Substitutions in a nanobody directed at a Rotaria importin-domain protein

The target was an importin N-terminal domain-containing protein from Rotaria.

Target sequence: MATDGLINILERTVTGSQADLENARNFLAKAGEQNLSELLKQLSDILITATNNPTARAQAALQLKNALYSREDTVKQLYQERWLNISENIRNHIKTNVKFI

Starting nanobody (VHH), numbered sequentially along the chain: QVQLQESGGGLVQPGGSLRLSCTASESISSFLAIGWYRQISGKERELVARIWVVVSGEDYSDSVKGRFTITRDNTKNTVYLQMNSLKRGDTAVYYCNAQIIRRGSFRDIWGQGTQVTVSS

All structures and changes in binding described here were computed from predicted interfaces, and none was measured.

(1) The first trial applied L32N+W52F+E58T to the starting design, the initial incumbent (the best design so far). Leu32 in CDR1 had rested against target Gly5, Ile9 and Phe27; in CDR2, Trp52 had met target Phe27, Lys30 and Gln34, and Glu58 had grazed Gln34. The variant was expected to be a much weaker binder and could not be placed reliably. Altering two neighbours of target Phe27 may have disrupted a hydrophobic cluster.

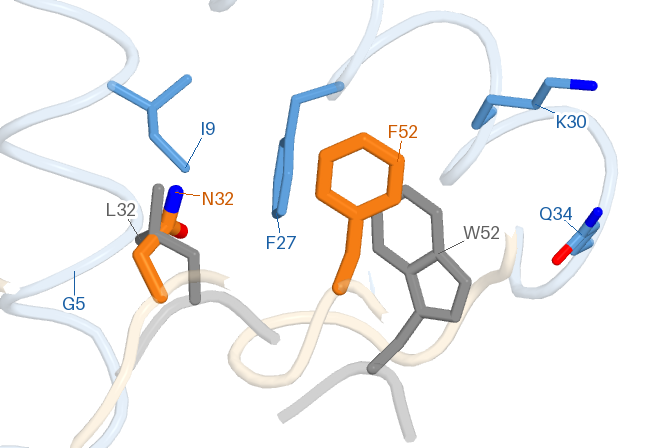
W52F+L32N beside target Gly5, Ile9, Phe27, Lys30 and Gln34, with old side chains gray, new ones orange and target residues blue. Only one of the repeated predictions is pictured each time, with dashes for its possible hydrogen bonds; the text counts only contacts that most of the models share.

(2) V55H replaced a CDR2 valine that lay against target Ala31, Asn35 and Leu39, with a backbone hydrogen bond to Asn35. The substitution was predicted to impair binding. No dependable pose emerged, but the larger, more polar histidine plausibly suited this partly aliphatic patch less well.

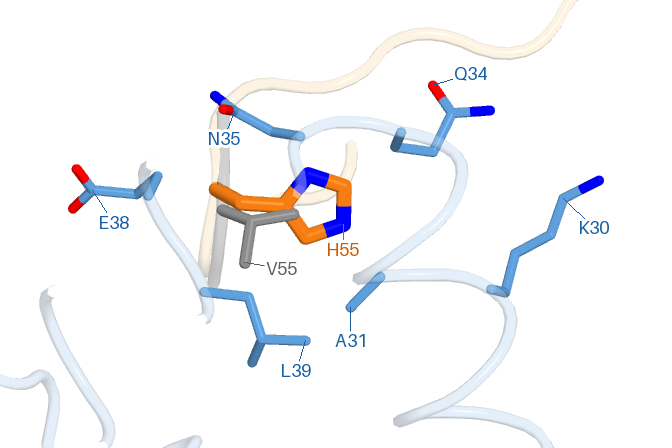
V55H, overlaid on the incumbent's pose, near target Ala31, Asn35 and Leu39.

(3) L32T+S56F changed the leucine facing target Gly5, Ile9 and Phe27, and a CDR2 serine that only brushed target Asn35. The pair underperformed heavily in silico, leaving the binding mode uncertain. Threonine offers less nonpolar surface than leucine, although the added phenylalanine could also have been responsible.

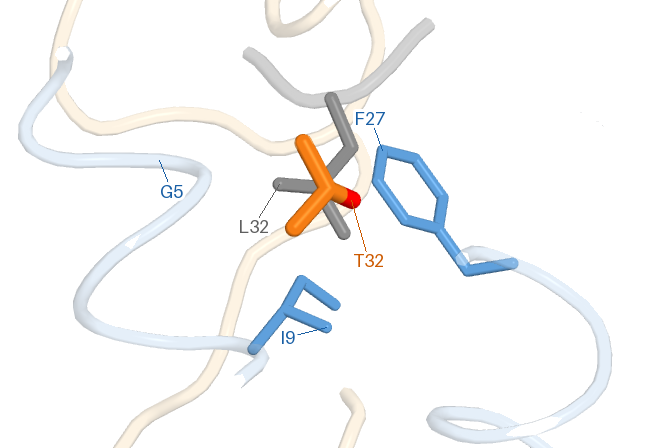
L32T beside target Gly5, Ile9 and Phe27.

(4) L32F+D59F+S105L altered the same leucine and two hydrogen-bonding residues: Asp59 in CDR2, paired with target Gln34, and Ser105 in CDR3, paired with target Asp20. A much weaker binder was expected. Without a trustworthy pose, crowding at position 32 could not be distinguished from the loss of polar contacts.

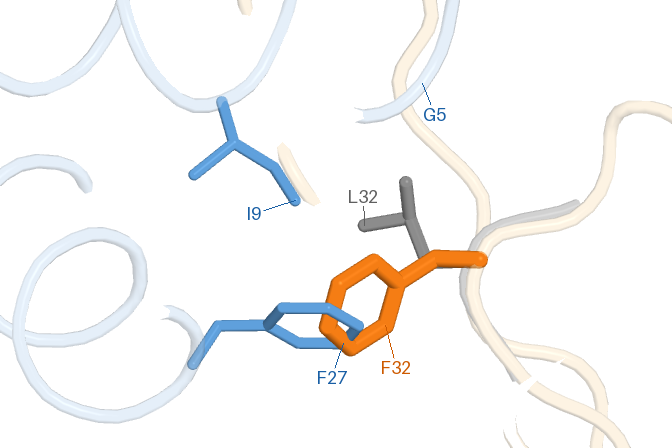
L32F, overlaid on the incumbent's pose, with target Gly5, Ile9 and Phe27.

(5) V54S+D59N+F106K changed Asp59, the partner of target Gln34, and two hydrophobic residues. Val54 in CDR2 had touched target Gly5, Leu6 and Phe27, and Phe106 in CDR3 had covered target Arg12, Asp20, Asn23 and Ala24. The combination was predicted to impair binding severely. Its contacts were unresolved, though removing nonpolar packing from two loops was a likely cause.

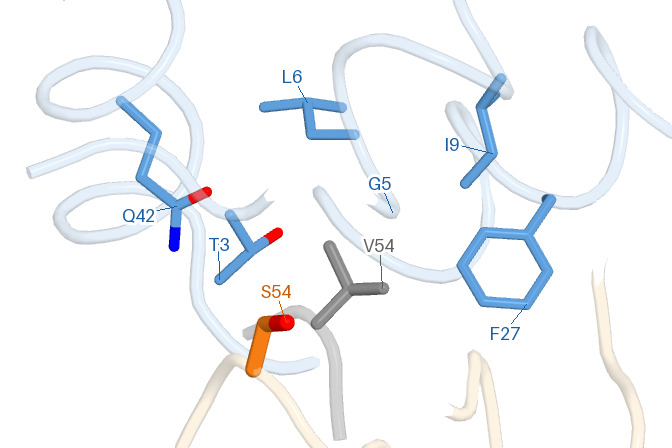
V54S, overlaid on the incumbent's pose, near target Gly5, Leu6, Phe27 and Gln42.

(6) W52F+V54Q+D59Y was confined to CDR2, where Trp52 and Val54 shared target Phe27, Val54 made a backbone hydrogen bond to target Gln42, and Asp59 bonded to target Gln34. In silico the variant underperformed by a wide margin, with no settled placement. A polar glutamine may have fitted the valine's nonpolar site poorly, but its effect was not isolated.

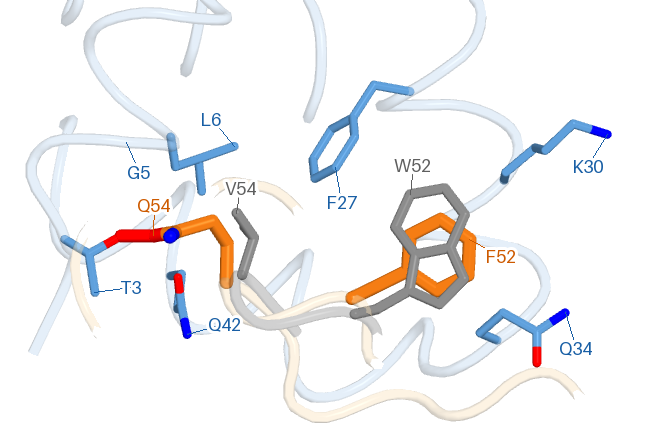
V54Q+W52F near target Gly5, Leu6, Phe27, Lys30 and Gln34.

(7) L32F was next made alone, at the contact with target Gly5, Ile9 and Phe27. This variant was expected to be a much weaker binder, and its pose was unreliable. Since phenylalanine is also hydrophobic, the site appeared to select for leucine's size and shape.

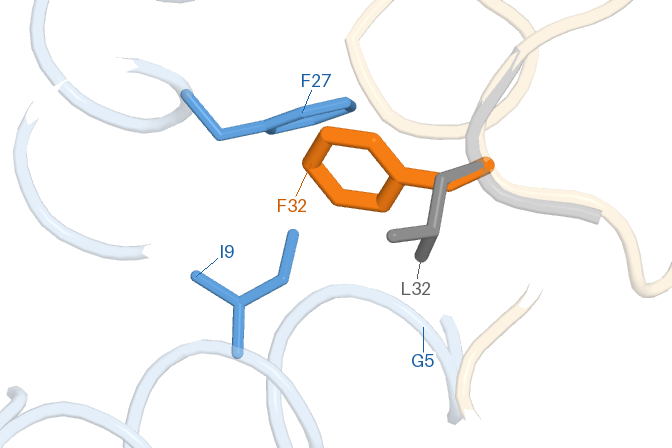
L32F alone, overlaid on the incumbent's pose, beside target Gly5, Ile9 and Phe27.

(8) L32Y+G104N+S105R replaced that leucine along with Gly104, which made a backbone hydrogen bond to target Arg12, and Ser105, the partner of target Asp20. The variant underperformed in silico. No contacts could be assigned; all three side chains had grown, so crowding was one possible explanation.

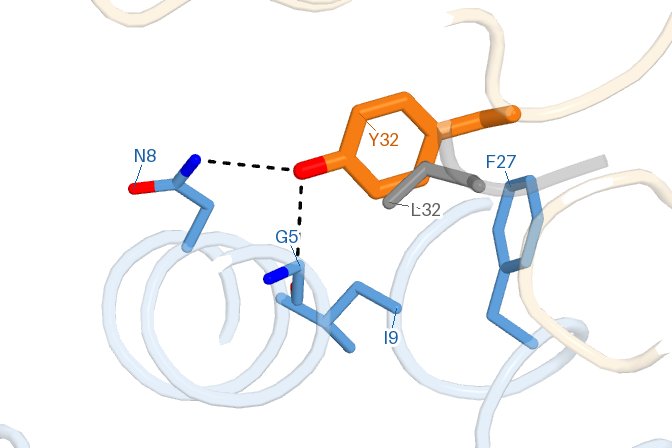
L32Y beside target Gly5, Asn8, Ile9 and Phe27.

(9) S105K changed only the serine hydrogen-bonded to target Asp20. It was predicted to impair binding and gave no credible pose. Although lysine can form a salt bridge with aspartate, its length may have been awkward where a short hydroxyl had sufficed.

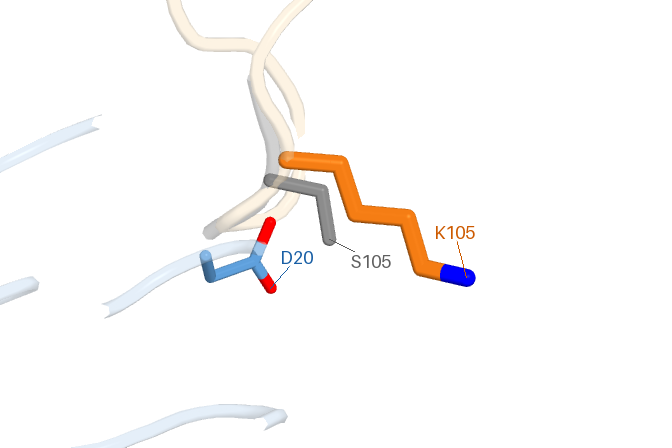
S105K beside target Asp20.

(10) G57Y+D59T, still on the starting design, changed two CDR2 residues near target Gln34: Gly57 had skimmed it and Asp59 had hydrogen-bonded to it. The pair was predicted to improve binding and became the incumbent. Tyr57 lay against target Gln34 and Asn35, while Thr59 scarcely reached Gln34. Binder Trp52 gained target Ala31 and binder Val55 gained target Glu38, whereas target Asp20 lost its bond to Ser105 and its packing with Phe106 in CDR3. Broader CDR2 packing seemed to outweigh these losses, though neither substitution could be credited alone.

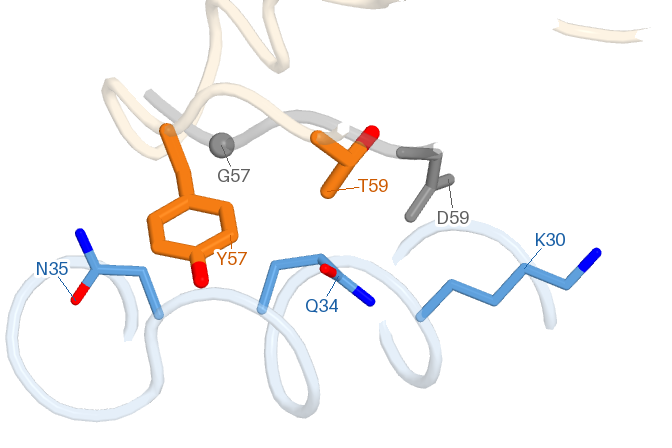
G57Y+D59T near target Lys30, Gln34 and Asn35.

(11) L32Y+T59H replaced the leucine against target Gly5, Ile9 and Phe27 and the threonine at the edge of target Gln34. The result greatly underperformed the new incumbent in silico and could not be positioned with confidence. This was consistent with an aromatic ring fitting poorly at position 32, although histidine may have contributed.

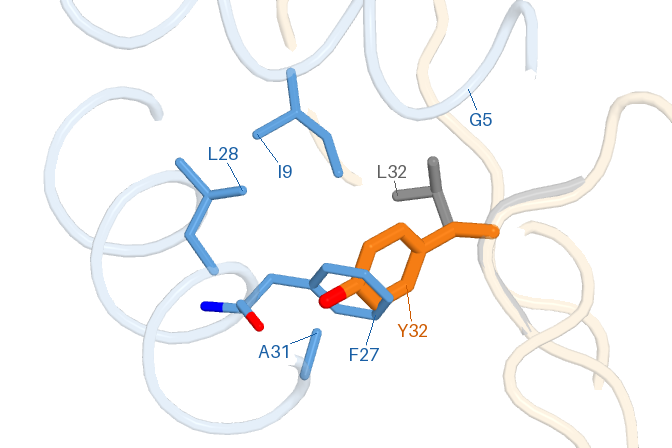
L32Y, overlaid on the incumbent's pose, near target Gly5, Ile9, Phe27 and Leu28.

(12) Y57A removed the ring that had lain on target Gln34 and Asn35. The variant was expected to be a stronger binder and was carried forward. Ala57 kept the contact with Gln34, and binder Thr59 gained a hydrogen bond to the same residue. The ring was thus dispensable; a methyl group perhaps supplied enough packing while letting the loop settle.

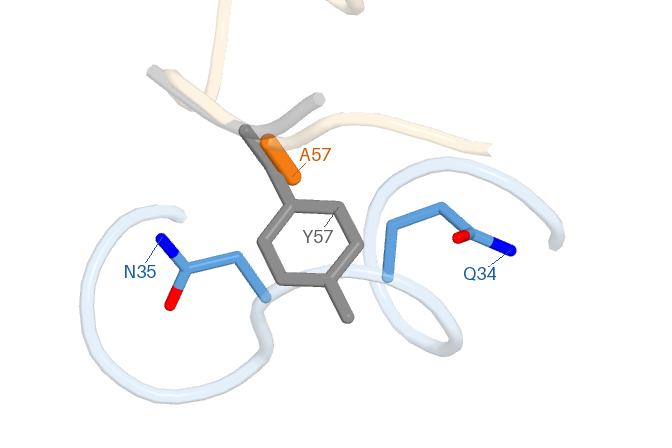
Y57A beside target Gln34 and Asn35.

(13) E58T exchanged a glutamate in marginal contact with target Gln34. Predicted binding was essentially unchanged, and the incumbent was retained. Threonine made equally little contact, suggesting that this position lay at the periphery of the interface.

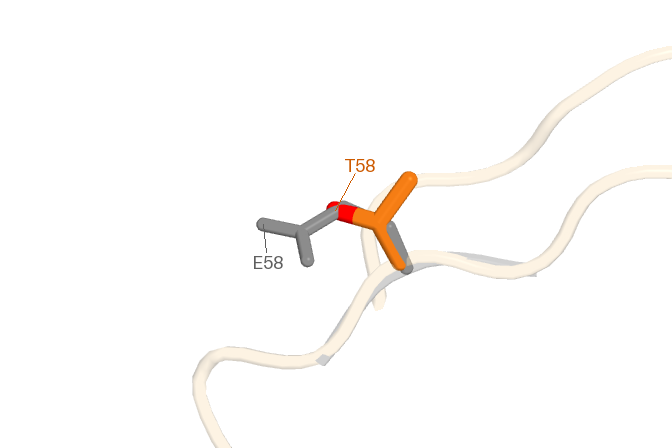
E58T, with no target residue close enough to be drawn.

(14) W52L+E58T combined that peripheral substitution with replacement of Trp52, which now spanned target Phe27, Lys30, Ala31 and Gln34. A weaker binder was expected. Leu52 kept all but Ala31, Thr58 made no persistent contact, and binder Phe106 regained packing against target Asp20. The smaller surface of leucine probably accounted for the loss.

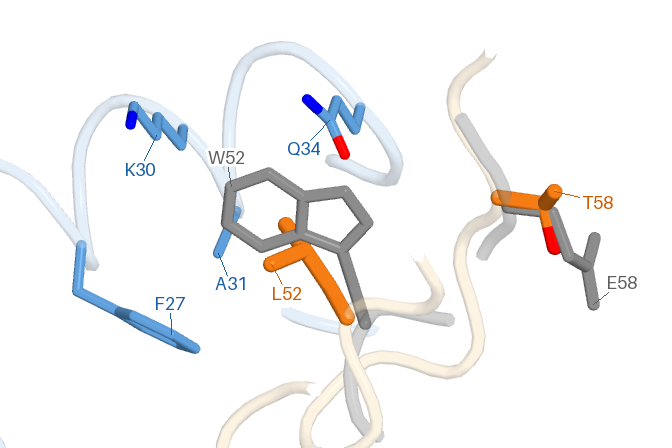
W52L+E58T near target Phe27, Lys30, Ala31 and Gln34.

(15) W52L+S56N+E58T repeated both substitutions and also changed Ser56, which lightly touched target Asn35. This variant underperformed the incumbent in silico. Asn56 engaged the target no more than serine had, and the other contacts shifted as in the preceding trial, so it apparently offered little compensation.

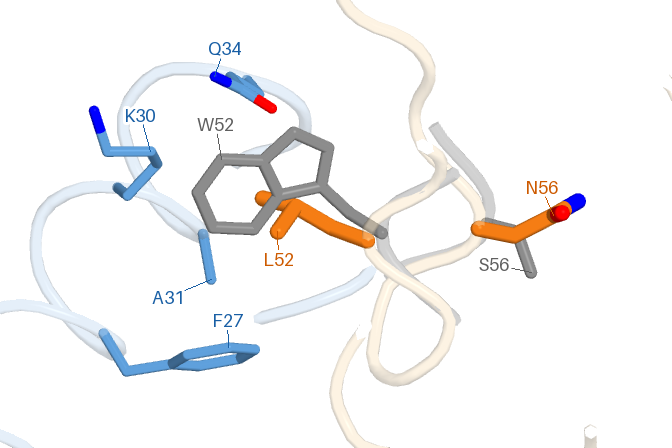
W52L+S56N near target Phe27, Lys30, Ala31 and Gln34.

(16) W52L alone removed the indole from target Phe27, Lys30, Ala31 and Gln34. It was predicted to impair binding. Leucine again failed to reach Ala31, although binder Thr59 gained packing against Gln34. In this background the substitution carried a cost by itself, presumably because it covered less of the helix.

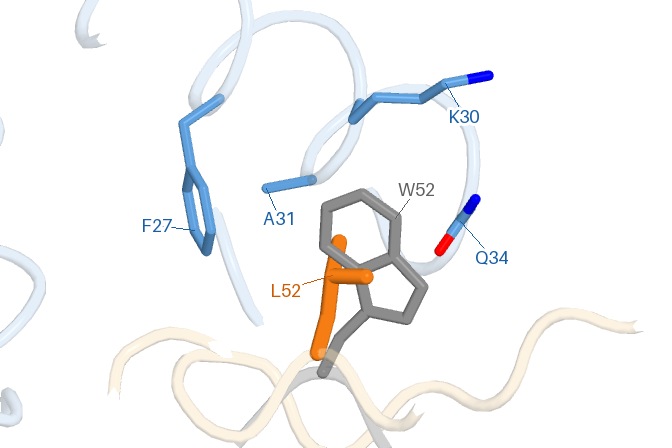
W52L beside target Phe27, Lys30, Ala31 and Gln34.

(17) W52L+T59D+R107Q changed the same tryptophan, the threonine hydrogen-bonded to target Gln34, and a CDR3 arginine with no stable target contact. The combination outperformed the incumbent in silico and replaced it. Leu52 touched target Phe27, Lys30 and Gln34, the restored Asp59 lay against Lys30, and binder Phe106 regained packing with target Asp20. Gln107 remained unengaged. A carboxylate near target Lys30 and the removal of a positive charge may have improved the electrostatics enough to offset the leucine. However, T59D and R107Q were not separated, and the contacts did not explain any effect of the latter.

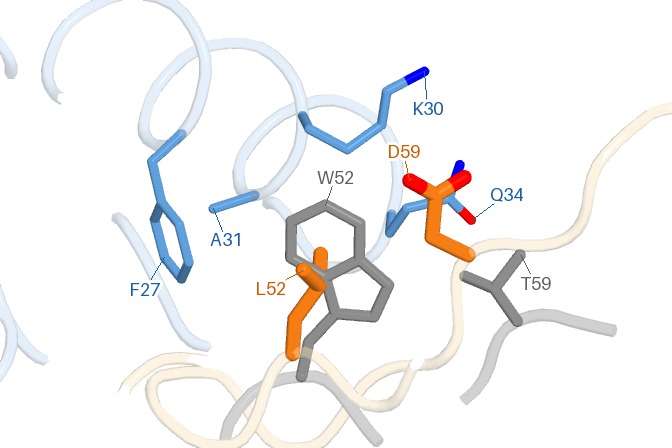
W52L+T59D near target Phe27, Lys30, Ala31 and Gln34.

The best design overall came from trial 17 and differed from the start by W52L+G57A+R107Q, position 59 having returned to aspartate. It was expected to be a much stronger binder than the starting nanobody, and its interface was predicted with moderate confidence.

Final sequence: QVQLQESGGGLVQPGGSLRLSCTASESISSFLAIGWYRQISGKERELVARILVVVSAEDYSDSVKGRFTITRDNTKNTVYLQMNSLKRGDTAVYYCNAQIIRRGSFQDIWGQGTQVTVSS

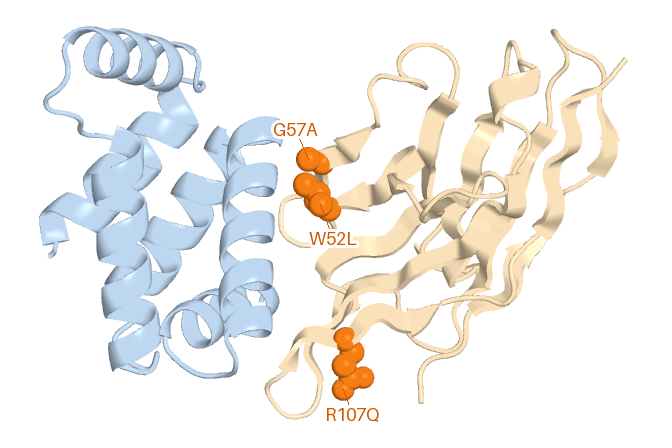
The final complex, with the target pale blue, the binder pale orange and the side chains that differ from the start as orange spheres.

Taken together, the predictions favored a binder that surrounded target Phe27 with the aliphatic side chains of Leu32, Leu52 and Val54, and set Val55 against target Ala31, Asn35, Glu38 and Leu39. The two valines also made backbone hydrogen bonds, to target Gln42 and Asn35 respectively. In CDR3 of the final model, Ile101 met target Asn8 and Ile9, Phe106 covered target Arg12, Asp20, Asn23 and Ala24, and the small residues Gly104 and Ser105 hydrogen-bonded to target Arg12 and Asp20. Support for these positions was uneven: Ile101 was never varied, and Val54, Gly104 and Phe106 were changed only in combinations.

Every predicted gain involved the part of CDR2 facing target Lys30 and Gln34. There the predictions favored alanine over tyrosine at binder position 57 and accepted a short polar or acidic residue at 59, while glutamate and threonine were interchangeable at 58. Tryptophan was preferred at 52 in a direct comparison, and leucine prevailed only alongside Asp59 and Gln107. The predictions disfavored histidine at 55, lysine at 105, and every variant that replaced Leu32 with a polar or aromatic residue.